# Nanobody mutations at a mixed polar and nonpolar site on a DUF1330 protein

A surface that intersperses nonpolar side chains with charged ones poses a double problem: a binder must cover the nonpolar groups without stranding a charge away from water or a partner. The site considered here, on a DUF1330 domain-containing protein from an unclassified Paracoccaceae bacterium, combined an acid-rich helical face with strands bearing phenylalanine and arginine. No experiment underlies the structures or the binding outcomes; both were computed.

Target sequence: MRGVLMKKAYGIVVYESILDEAKLEAYVELAPKAFDKYGAKFLTRGYPSVLKENARNERTVVVEFPSVEQAEAFYESDEYQLALEALGDGAVRSYKICEAF

Starting nanobody (VHH): QVQLVESGGGSVQAGGSLRLSCAASGSTSSIEAYGWFRQAPGKEREGVAALDVLNGSTYYANSVKGRFTVSLDNAKNTVYLQMNSLKPEDTALYYCAAVLYLNGDLLSPSTYKYWGQGTQVTVSA

Co-folded model of the target and the binder:
């Protein structure tokens, strides 16, 4: 029954800068609908408690999805893409999807 | 896309207690802070108590420290304000507020984007 178990996946979002707070606000109002639809579970969200090496004191988010396929489908969804359009150039961030062990 | 509905207000004699509730609906999993505010006639809206959802910290105005307690029931998406040892100067319209992206002072009204319509608290001498 190994084919029934899906490995979880993590969306890992590291903010580098926030350039336009109005655009970020628009994103924040739209994005929850997409996260809810795709089974997202926030594991951490906010500013780091501890900074090491070259880390920036900027928001970091780890979101768990049921699978890498769901994590990618979330990112490419119409709902999330509308949120990303609203964000526009309002923030600089990296977004990675990593599969769990 | 957050809706907030306060309840639990009423009239009480000085020294009494009330518990306010604020039921949140909509994008509640994304809420990063709740605040309780109050406004008496002719006065500015002022922060009373707040809860940072991300780290669990609570904040209180000096005038209510030791008397008021804010708490959150995550399962019910409901924030409470327990108000003990009430005084006539606590008489006001009490508002619940929430924000999806916490940036700023938790006792400042400008930090919050979503507001309830308020519940009246009246404390008789």
């Amino acid at each position: 029954m190994r084919g029934v178990l899906m490995k979880k996946a993590y969306g890992i979002v590291v903010y580098e800068s926030i350039l336009d707070e109005a655009k970020l606000e628009a994103y924040v109002e739209l994005a929850p609908k997409a996260f809810d639809k795709y089974g997202a579970k926030f594991l951490t969200r906010g500013y780091p408690s501890v900074l090491k090496e070259n880390a920036r004191n900027e928001r970091t988010v780890v979101v768990e999805f049921p699978s890498v396929e769901q994590a990618e489908a979330f990112y490419e969804s119409d709902e999330y893409q509308l949120a990303l359009e609203a964000l526009g150039d309002g923030a600089v961030r990296s977004y990675k999807i990593c599969e769990a062990f | 896309q957050v809706q907030l509905v306060e309840s639990g207000g009423g009239s009480v004699q000085a020294g009494g207690s009330l518990r306010l509730s604020c039921a949140a609906s909509g994008s509640t999993s994304s809420i990063e802070a709740y605040g309780w505010f109050r406004q008496a006639p002719g006065k500015e809206r002022e922060g009373v108590a707040a809860l940072d959802v991300l780290n669990g910290s609570t904040y209180y105005a000096n005038s209510v420290k030791g008397r008021f307690t804010v708490s959150l029931d995550n399962a019910k998406n409901t924030v409470y304000l327990q108000m003990n040892s009430l005084k006539p100067e606590d008489t006001a319209l009490y508002y619940c507020a929430a924000v999806l992206y916490l940036n700023g002072d938790l006792l400042s009204p400008s930090t919050y984007k979503y507001w309830g319509q308020g519940t009246q608290v009246t404390v008789s001498a």

Residues were numbered sequentially along each chain, without an antibody numbering scheme. All mutations were in the binder, and each candidate was built on and compared with the reference, the best design up to that point.

In the starting model, binder S27 and S30 in CDR1 rested on target P32, while binder E32 formed salt bridges with target R45 and R59. L54 in CDR2 lay against target R45. In CDR3, L100 met target V28, Y101 covered target I18, L24, V28 and R59, K113 touched target E25, and Y114 hydrogen-bonded to target E29.

## CDR1 and the surface around target P32

S27F was scored down in predicted affinity. The serine had touched target P32, but with the much larger phenylalanine the binder could not be placed reliably, so no new contacts were available to explain the loss.

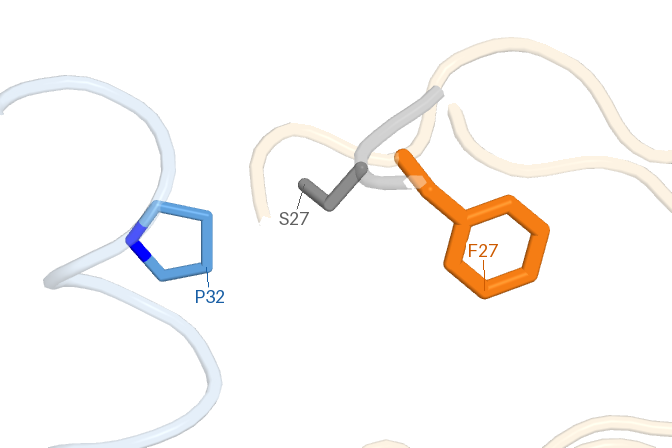
S27F near target P32, with the variant laid onto the reference pose (old side chain gray, new side chain orange, target residues blue). Throughout, dashed lines are the polar contacts of just the one model drawn; a bond that most other predictions lack is treated as absent in the text.

When S30D+L54Y+L102W was applied, binding was expected to weaken. The original residues had lain against target P32 and R45 and grazed target R59, respectively. An acid beside a nonpolar proline ring and two bulky aromatics were each plausible liabilities, but the modelled complex was too uncertain to distinguish them.

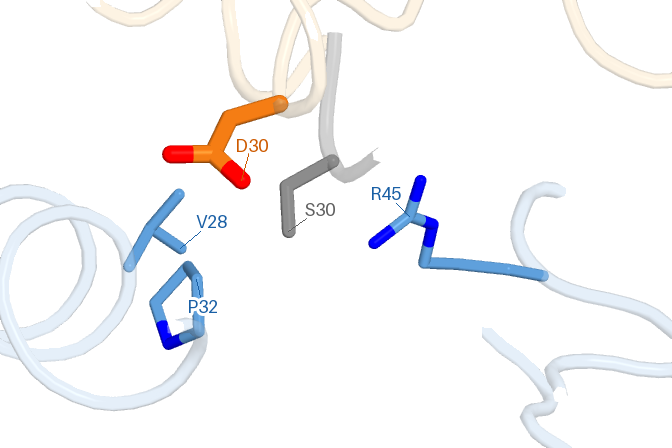
S30D with target V28, P32 and R45.

S27K probably left the binder holding the target less tightly, according to the prediction. A long cationic chain replaced the small contact with target P32, and no dependable binding geometry emerged.

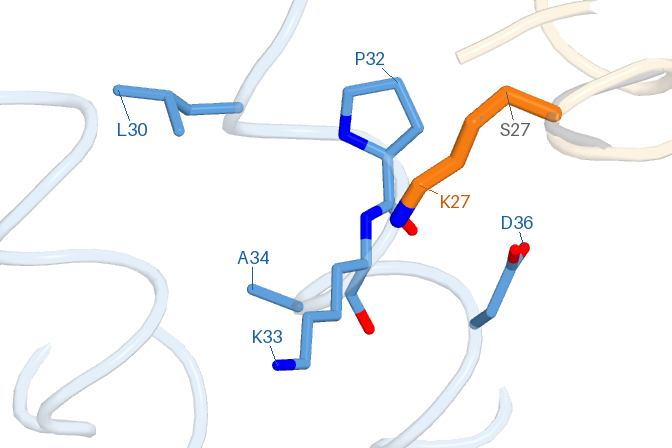
S27K with target L30, P32, K33, A34 and D36, the variant laid onto the reference pose.

For S27N+L54V, the computed affinity went down. An amide replaced the serine at target P32, and a shorter, branched side chain replaced the leucine at target R45. The pose was again unresolved, and neither mutation could be singled out.

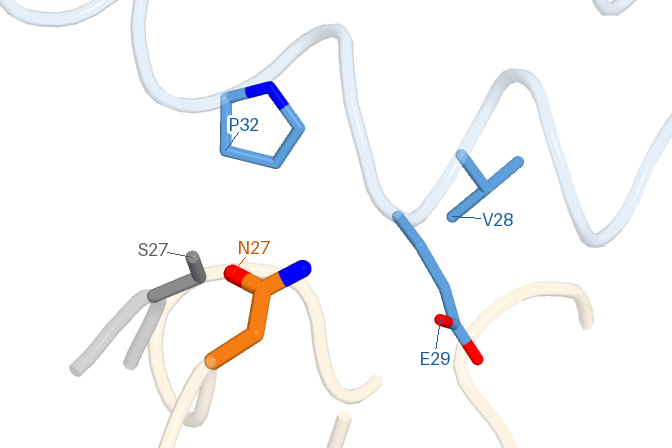
S27N with target V28, E29 and P32.

With S29L+S30N in place, association was predicted to weaken. Binder S29 had only brushed target D36 and R45, while S30 had sat on target P32. No trustworthy placement was obtained, and the starting design remained the reference.

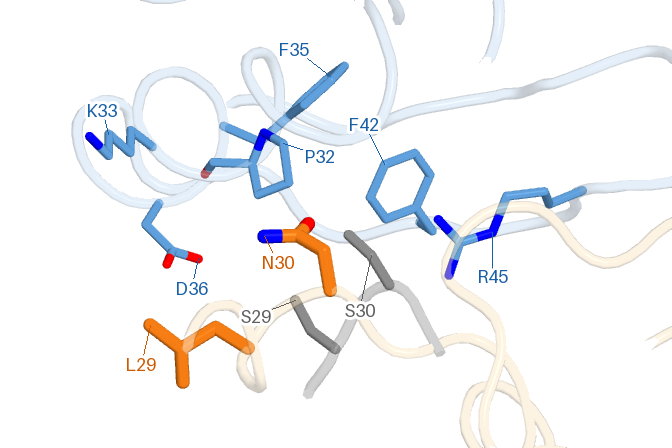
S29L+S30N with target P32, K33, F35, D36, F42 and R45.

In the model, S30M left the binder gripping the target far more tightly. Where serine had reached only target P32, methionine contacted target V28, P32, F35 and F42 and made a backbone hydrogen bond to R45. Its flexible, nonpolar chain appeared to suit this hydrophobic patch between helix and strand, as the small or polar residues had not. Binder Y101 also gained a hydrogen bond to target E21 and contact with E25, and binder L54 reached target G46. This candidate became the reference.

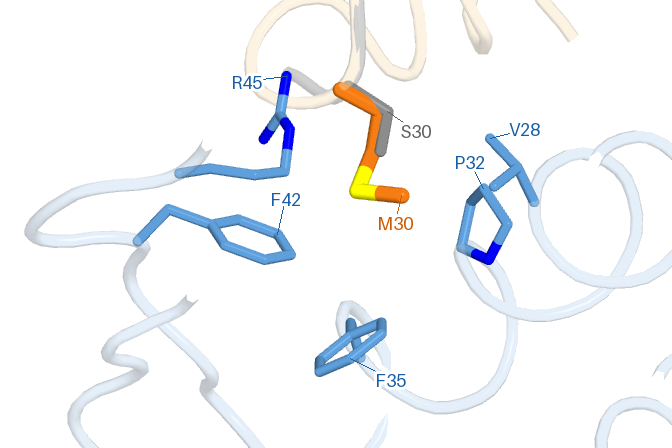
S30M with target V28, P32, F35, F42 and R45.

M30S+Y34L registered a steep fall in predicted affinity. The restored serine hydrogen-bonded to the backbone of target V28 but gave up the methionine's nonpolar contacts, and the accompanying gains at binder L54 and Y101 disappeared. Binder position 34 made no persistent contact in either form. The reversion was the likelier cause, given the effect of S30M alone, although Y34L may have contributed indirectly.

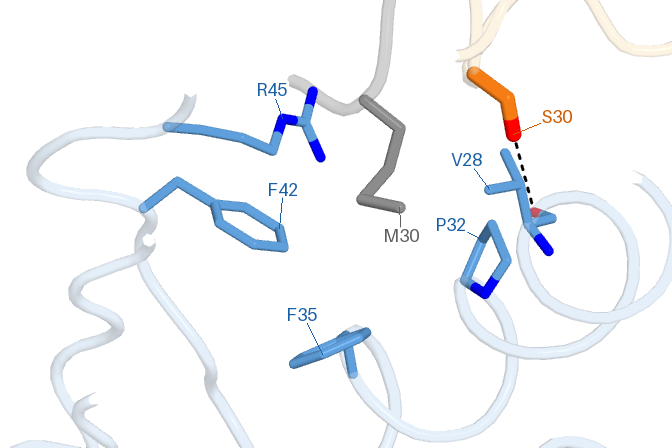
M30S with target V28, P32, F35, F42 and R45.

## CDR2 and CDR3 at target R45 and the helical glutamates

When L54Y+K113E was introduced, binding was expected to weaken sharply. In the reference, binder L54 lay on target R45 and G46, and K113 formed a salt bridge with target E25. The candidate had no reliable pose. Charge reversal beside an acidic helix could have caused repulsion, and tyrosine could have crowded the strand, but the two effects were not separated.

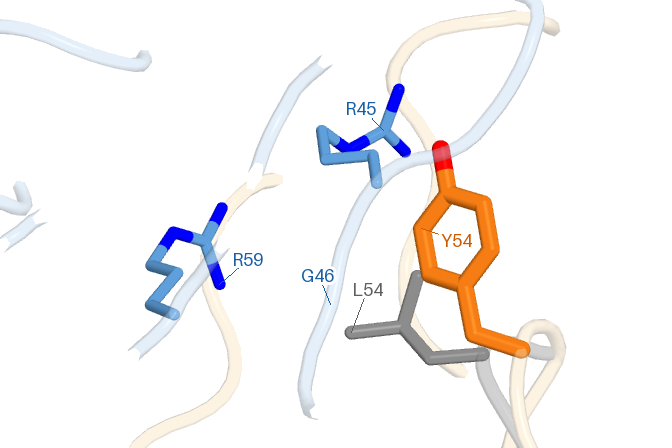
L54Y with target R45, G46 and R59, the variant laid onto the reference pose.

L54T+L100Y probably tightened the binder's hold, as judged by computation. Threonine retained the leucine's contacts with target R45 and G46. Binder L100 had by then been touching target E29, whereas Y100 spread across target V28, E29 and P32 and added a backbone hydrogen bond to R45. The broader coverage suggested a benefit from the ring, though neither mutation was tested alone. Both were carried into the new reference.

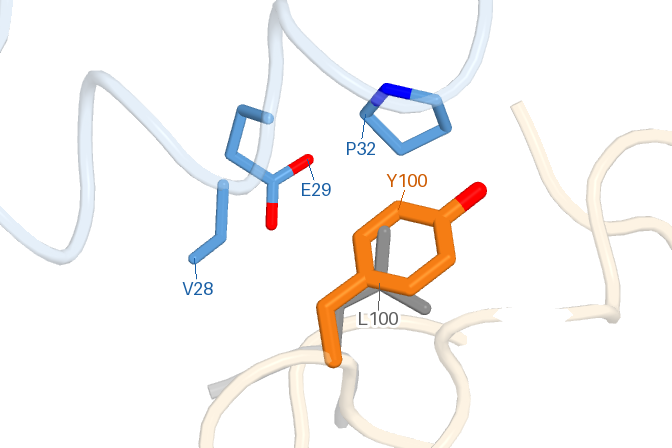
L100Y with target V28, E29 and P32.

Y114G was marked down in predicted affinity. The tyrosine had both lain against target E29 and hydrogen-bonded to it, while glycine made no lasting contact. A salt bridge gained between binder K113 and target E25 apparently did not compensate. Glycine may also have loosened the base of CDR3.

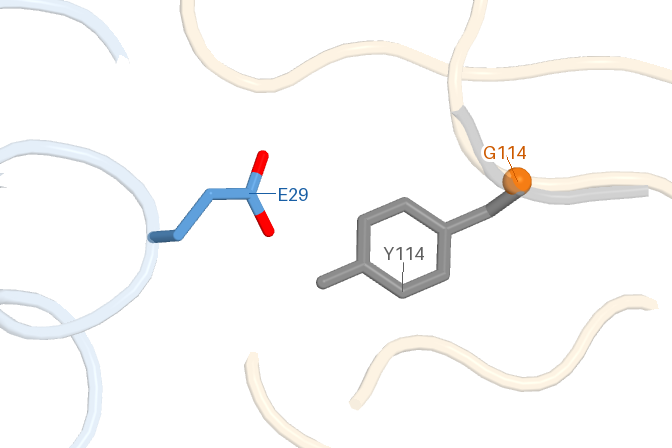
Y114G with target E29.

Once S27T+Y100D was applied, the modelled interaction weakened greatly. Binder S27 had been hydrogen-bonded to target D36 in this reference, and Y100 had covered target V28, E29 and P32. The candidate could not be positioned with confidence. Exchanging a ring for a carboxylate near target E29 was a plausible cause, but a role for S27T was not excluded.

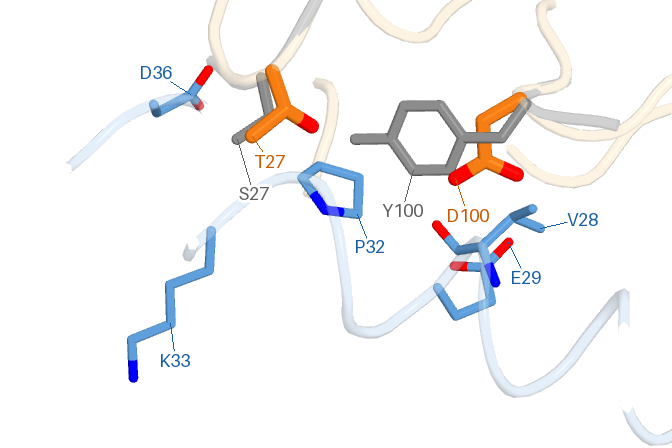
S27T+Y100D with target V28, E29, P32, K33 and D36, the variant laid onto the reference pose.

## CDR1 and CDR3 at the two ends of the helical face

By prediction, S27F+L102F+L106P left the binder more tightly attached. F27 exchanged the serine's hydrogen bond to target D36 for packing against target P32, F35, D36 and F42, and binder S29 gained a hydrogen bond to the backbone of target F42. Binder M30 lost contact with target A31 and F35, as did Y100 with target V28. Binder positions 102 and 106 had no stable target contacts before or after, although effects on loop shape remained possible.

All three mutations entered the reference, with their contributions unresolved. S27F alone had lowered predicted affinity in the starting design, so the ring's value seemed to depend on context, perhaps on M30 or the altered CDR3.

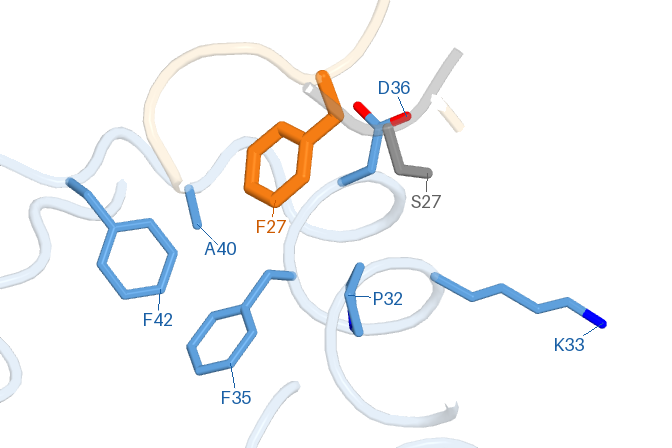
S27F with target P32, K33, F35, D36, A40 and F42.

Y101N produced a large drop in computed affinity. Tyrosine had hydrogen-bonded to target E21 while lying across target L24, E25, V28 and R59; asparagine only skimmed E21, L24 and R59. The amide was presumably too short to replace either the ring's surface or its distant hydroxyl. The effect extended to CDR1, where F27 lost target F35 and F42, and S29 lost its hydrogen bond to the target backbone.

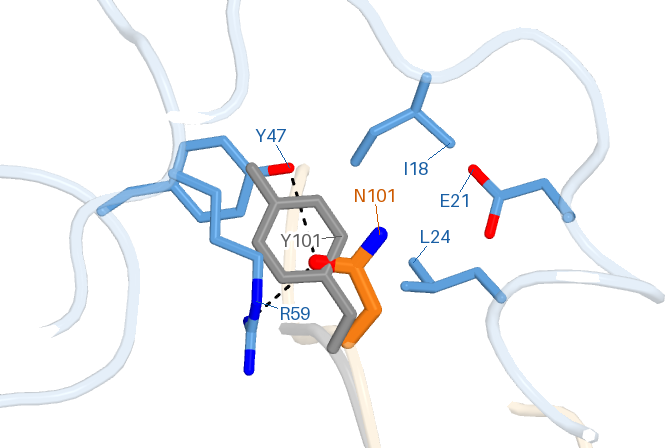
Y101N with target I18, E21, L24, Y47 and R59, the reference binder laid onto the new pose.

When F27R was applied, binding was predicted to weaken substantially. Arginine contacted target P32 and K33 and formed a salt bridge with D36, but left target F35 and F42. Binder S29 again lost its hydrogen bond. This single mutation suggested that, in this background, aromatic packing was worth more than an ion pair, even though binder M30 regained target A31 and F35.

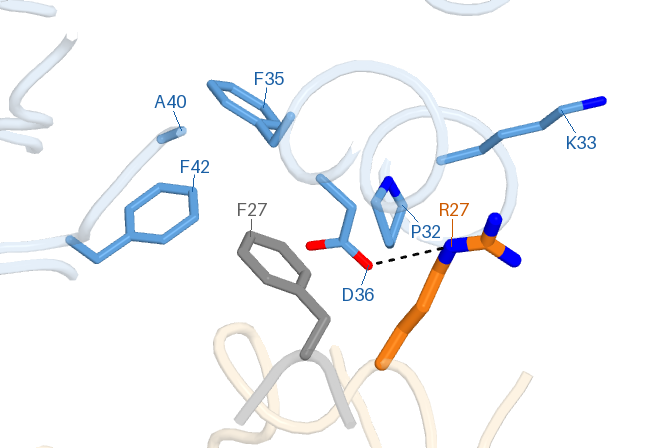
F27R with target P32, K33, F35, D36, A40 and F42.

F27D+T54S probably left the binder far less firmly bound, on the model's estimate. Aspartate kept only the packing on target P32 and placed a like charge near target D36. Binder T54 had rested on target G46, whereas serine merely grazed target R45. The hydrogen bond from binder S29 was also lost. Removal of the ring and repulsion offered a likely explanation, although T54S could have shared the cost.

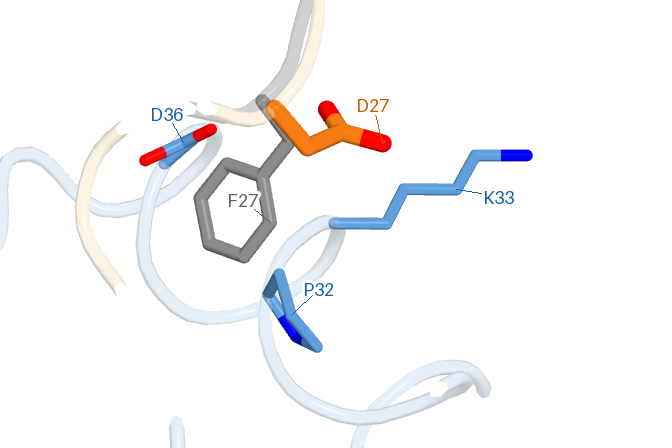
F27D with target P32, K33 and D36, the reference binder laid onto the new pose.

N103K registered as essentially flat in predicted affinity. Asparagine had made marginal contact with target E21 and E25, and lysine lay against E25 and formed a salt bridge with it. The cost of desolvating and ordering the lysine may have cancelled that attraction. The reference was retained.

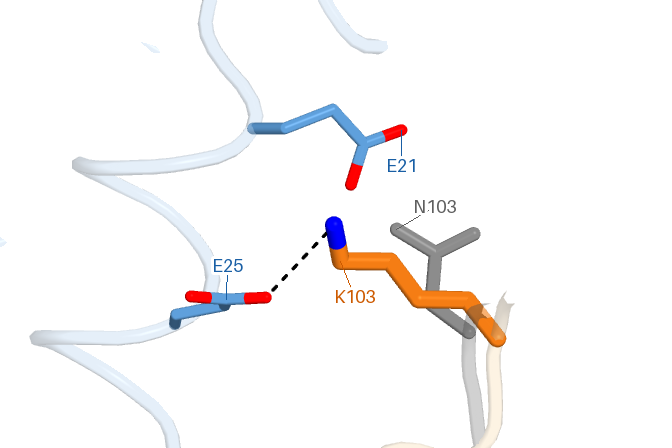
N103K with target E21 and E25.

## The interface as a whole

The best design carried S27F+S30M+L54T+L100Y+L102F+L106P. It had a confidently modelled interface and was predicted to bind far better than the starting nanobody.

Final sequence: QVQLVESGGGSVQAGGSLRLSCAASGFTSMIEAYGWFRQAPGKEREGVAALDVTNGSTYYANSVKGRFTVSLDNAKNTVYLQMNSLKPEDTALYYCAAVYYFNGDPLSPSTYKYWGQGTQVTVSA

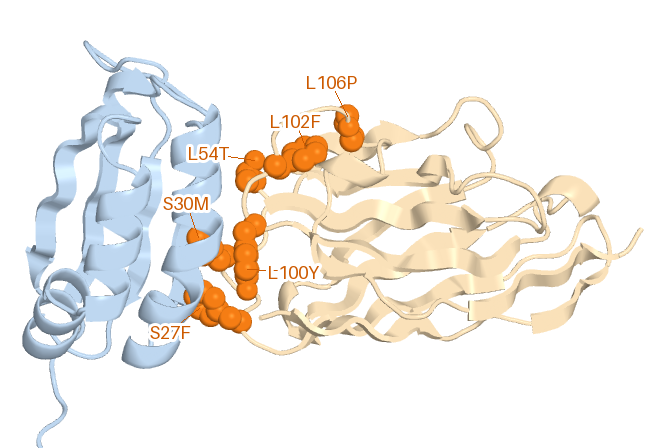
The final complex, with the target in pale blue, the binder in pale orange and side chains that differ from the start as orange spheres.

The predictions favored nonpolar coverage of target P32, F35 and F42, supplied by a flexible methionine at binder position 30 and, in the later background, phenylalanine at 27. They also favored tyrosine at 101, spanning target L24 and V28 with a hydrogen bond to E21. Tyrosine at 114 was preferred to glycine, although it was not among the final model's main contacts. Tyrosine at 100 over target P32 and threonine at 54 against target G46 were supported only as a pair.

Around this core, binder E32, which was never varied, paired with target R45 and R59, and binder K113 paired with target E29. The predictions argued against shortening residues 30 or 101 and against trading F27 for a charge. Less conclusively, they disfavored tyrosine at 54 and acids at 27, 100 or 113, facing the acidic helix. The salt bridges introduced at 27 and 103 brought no predicted gain.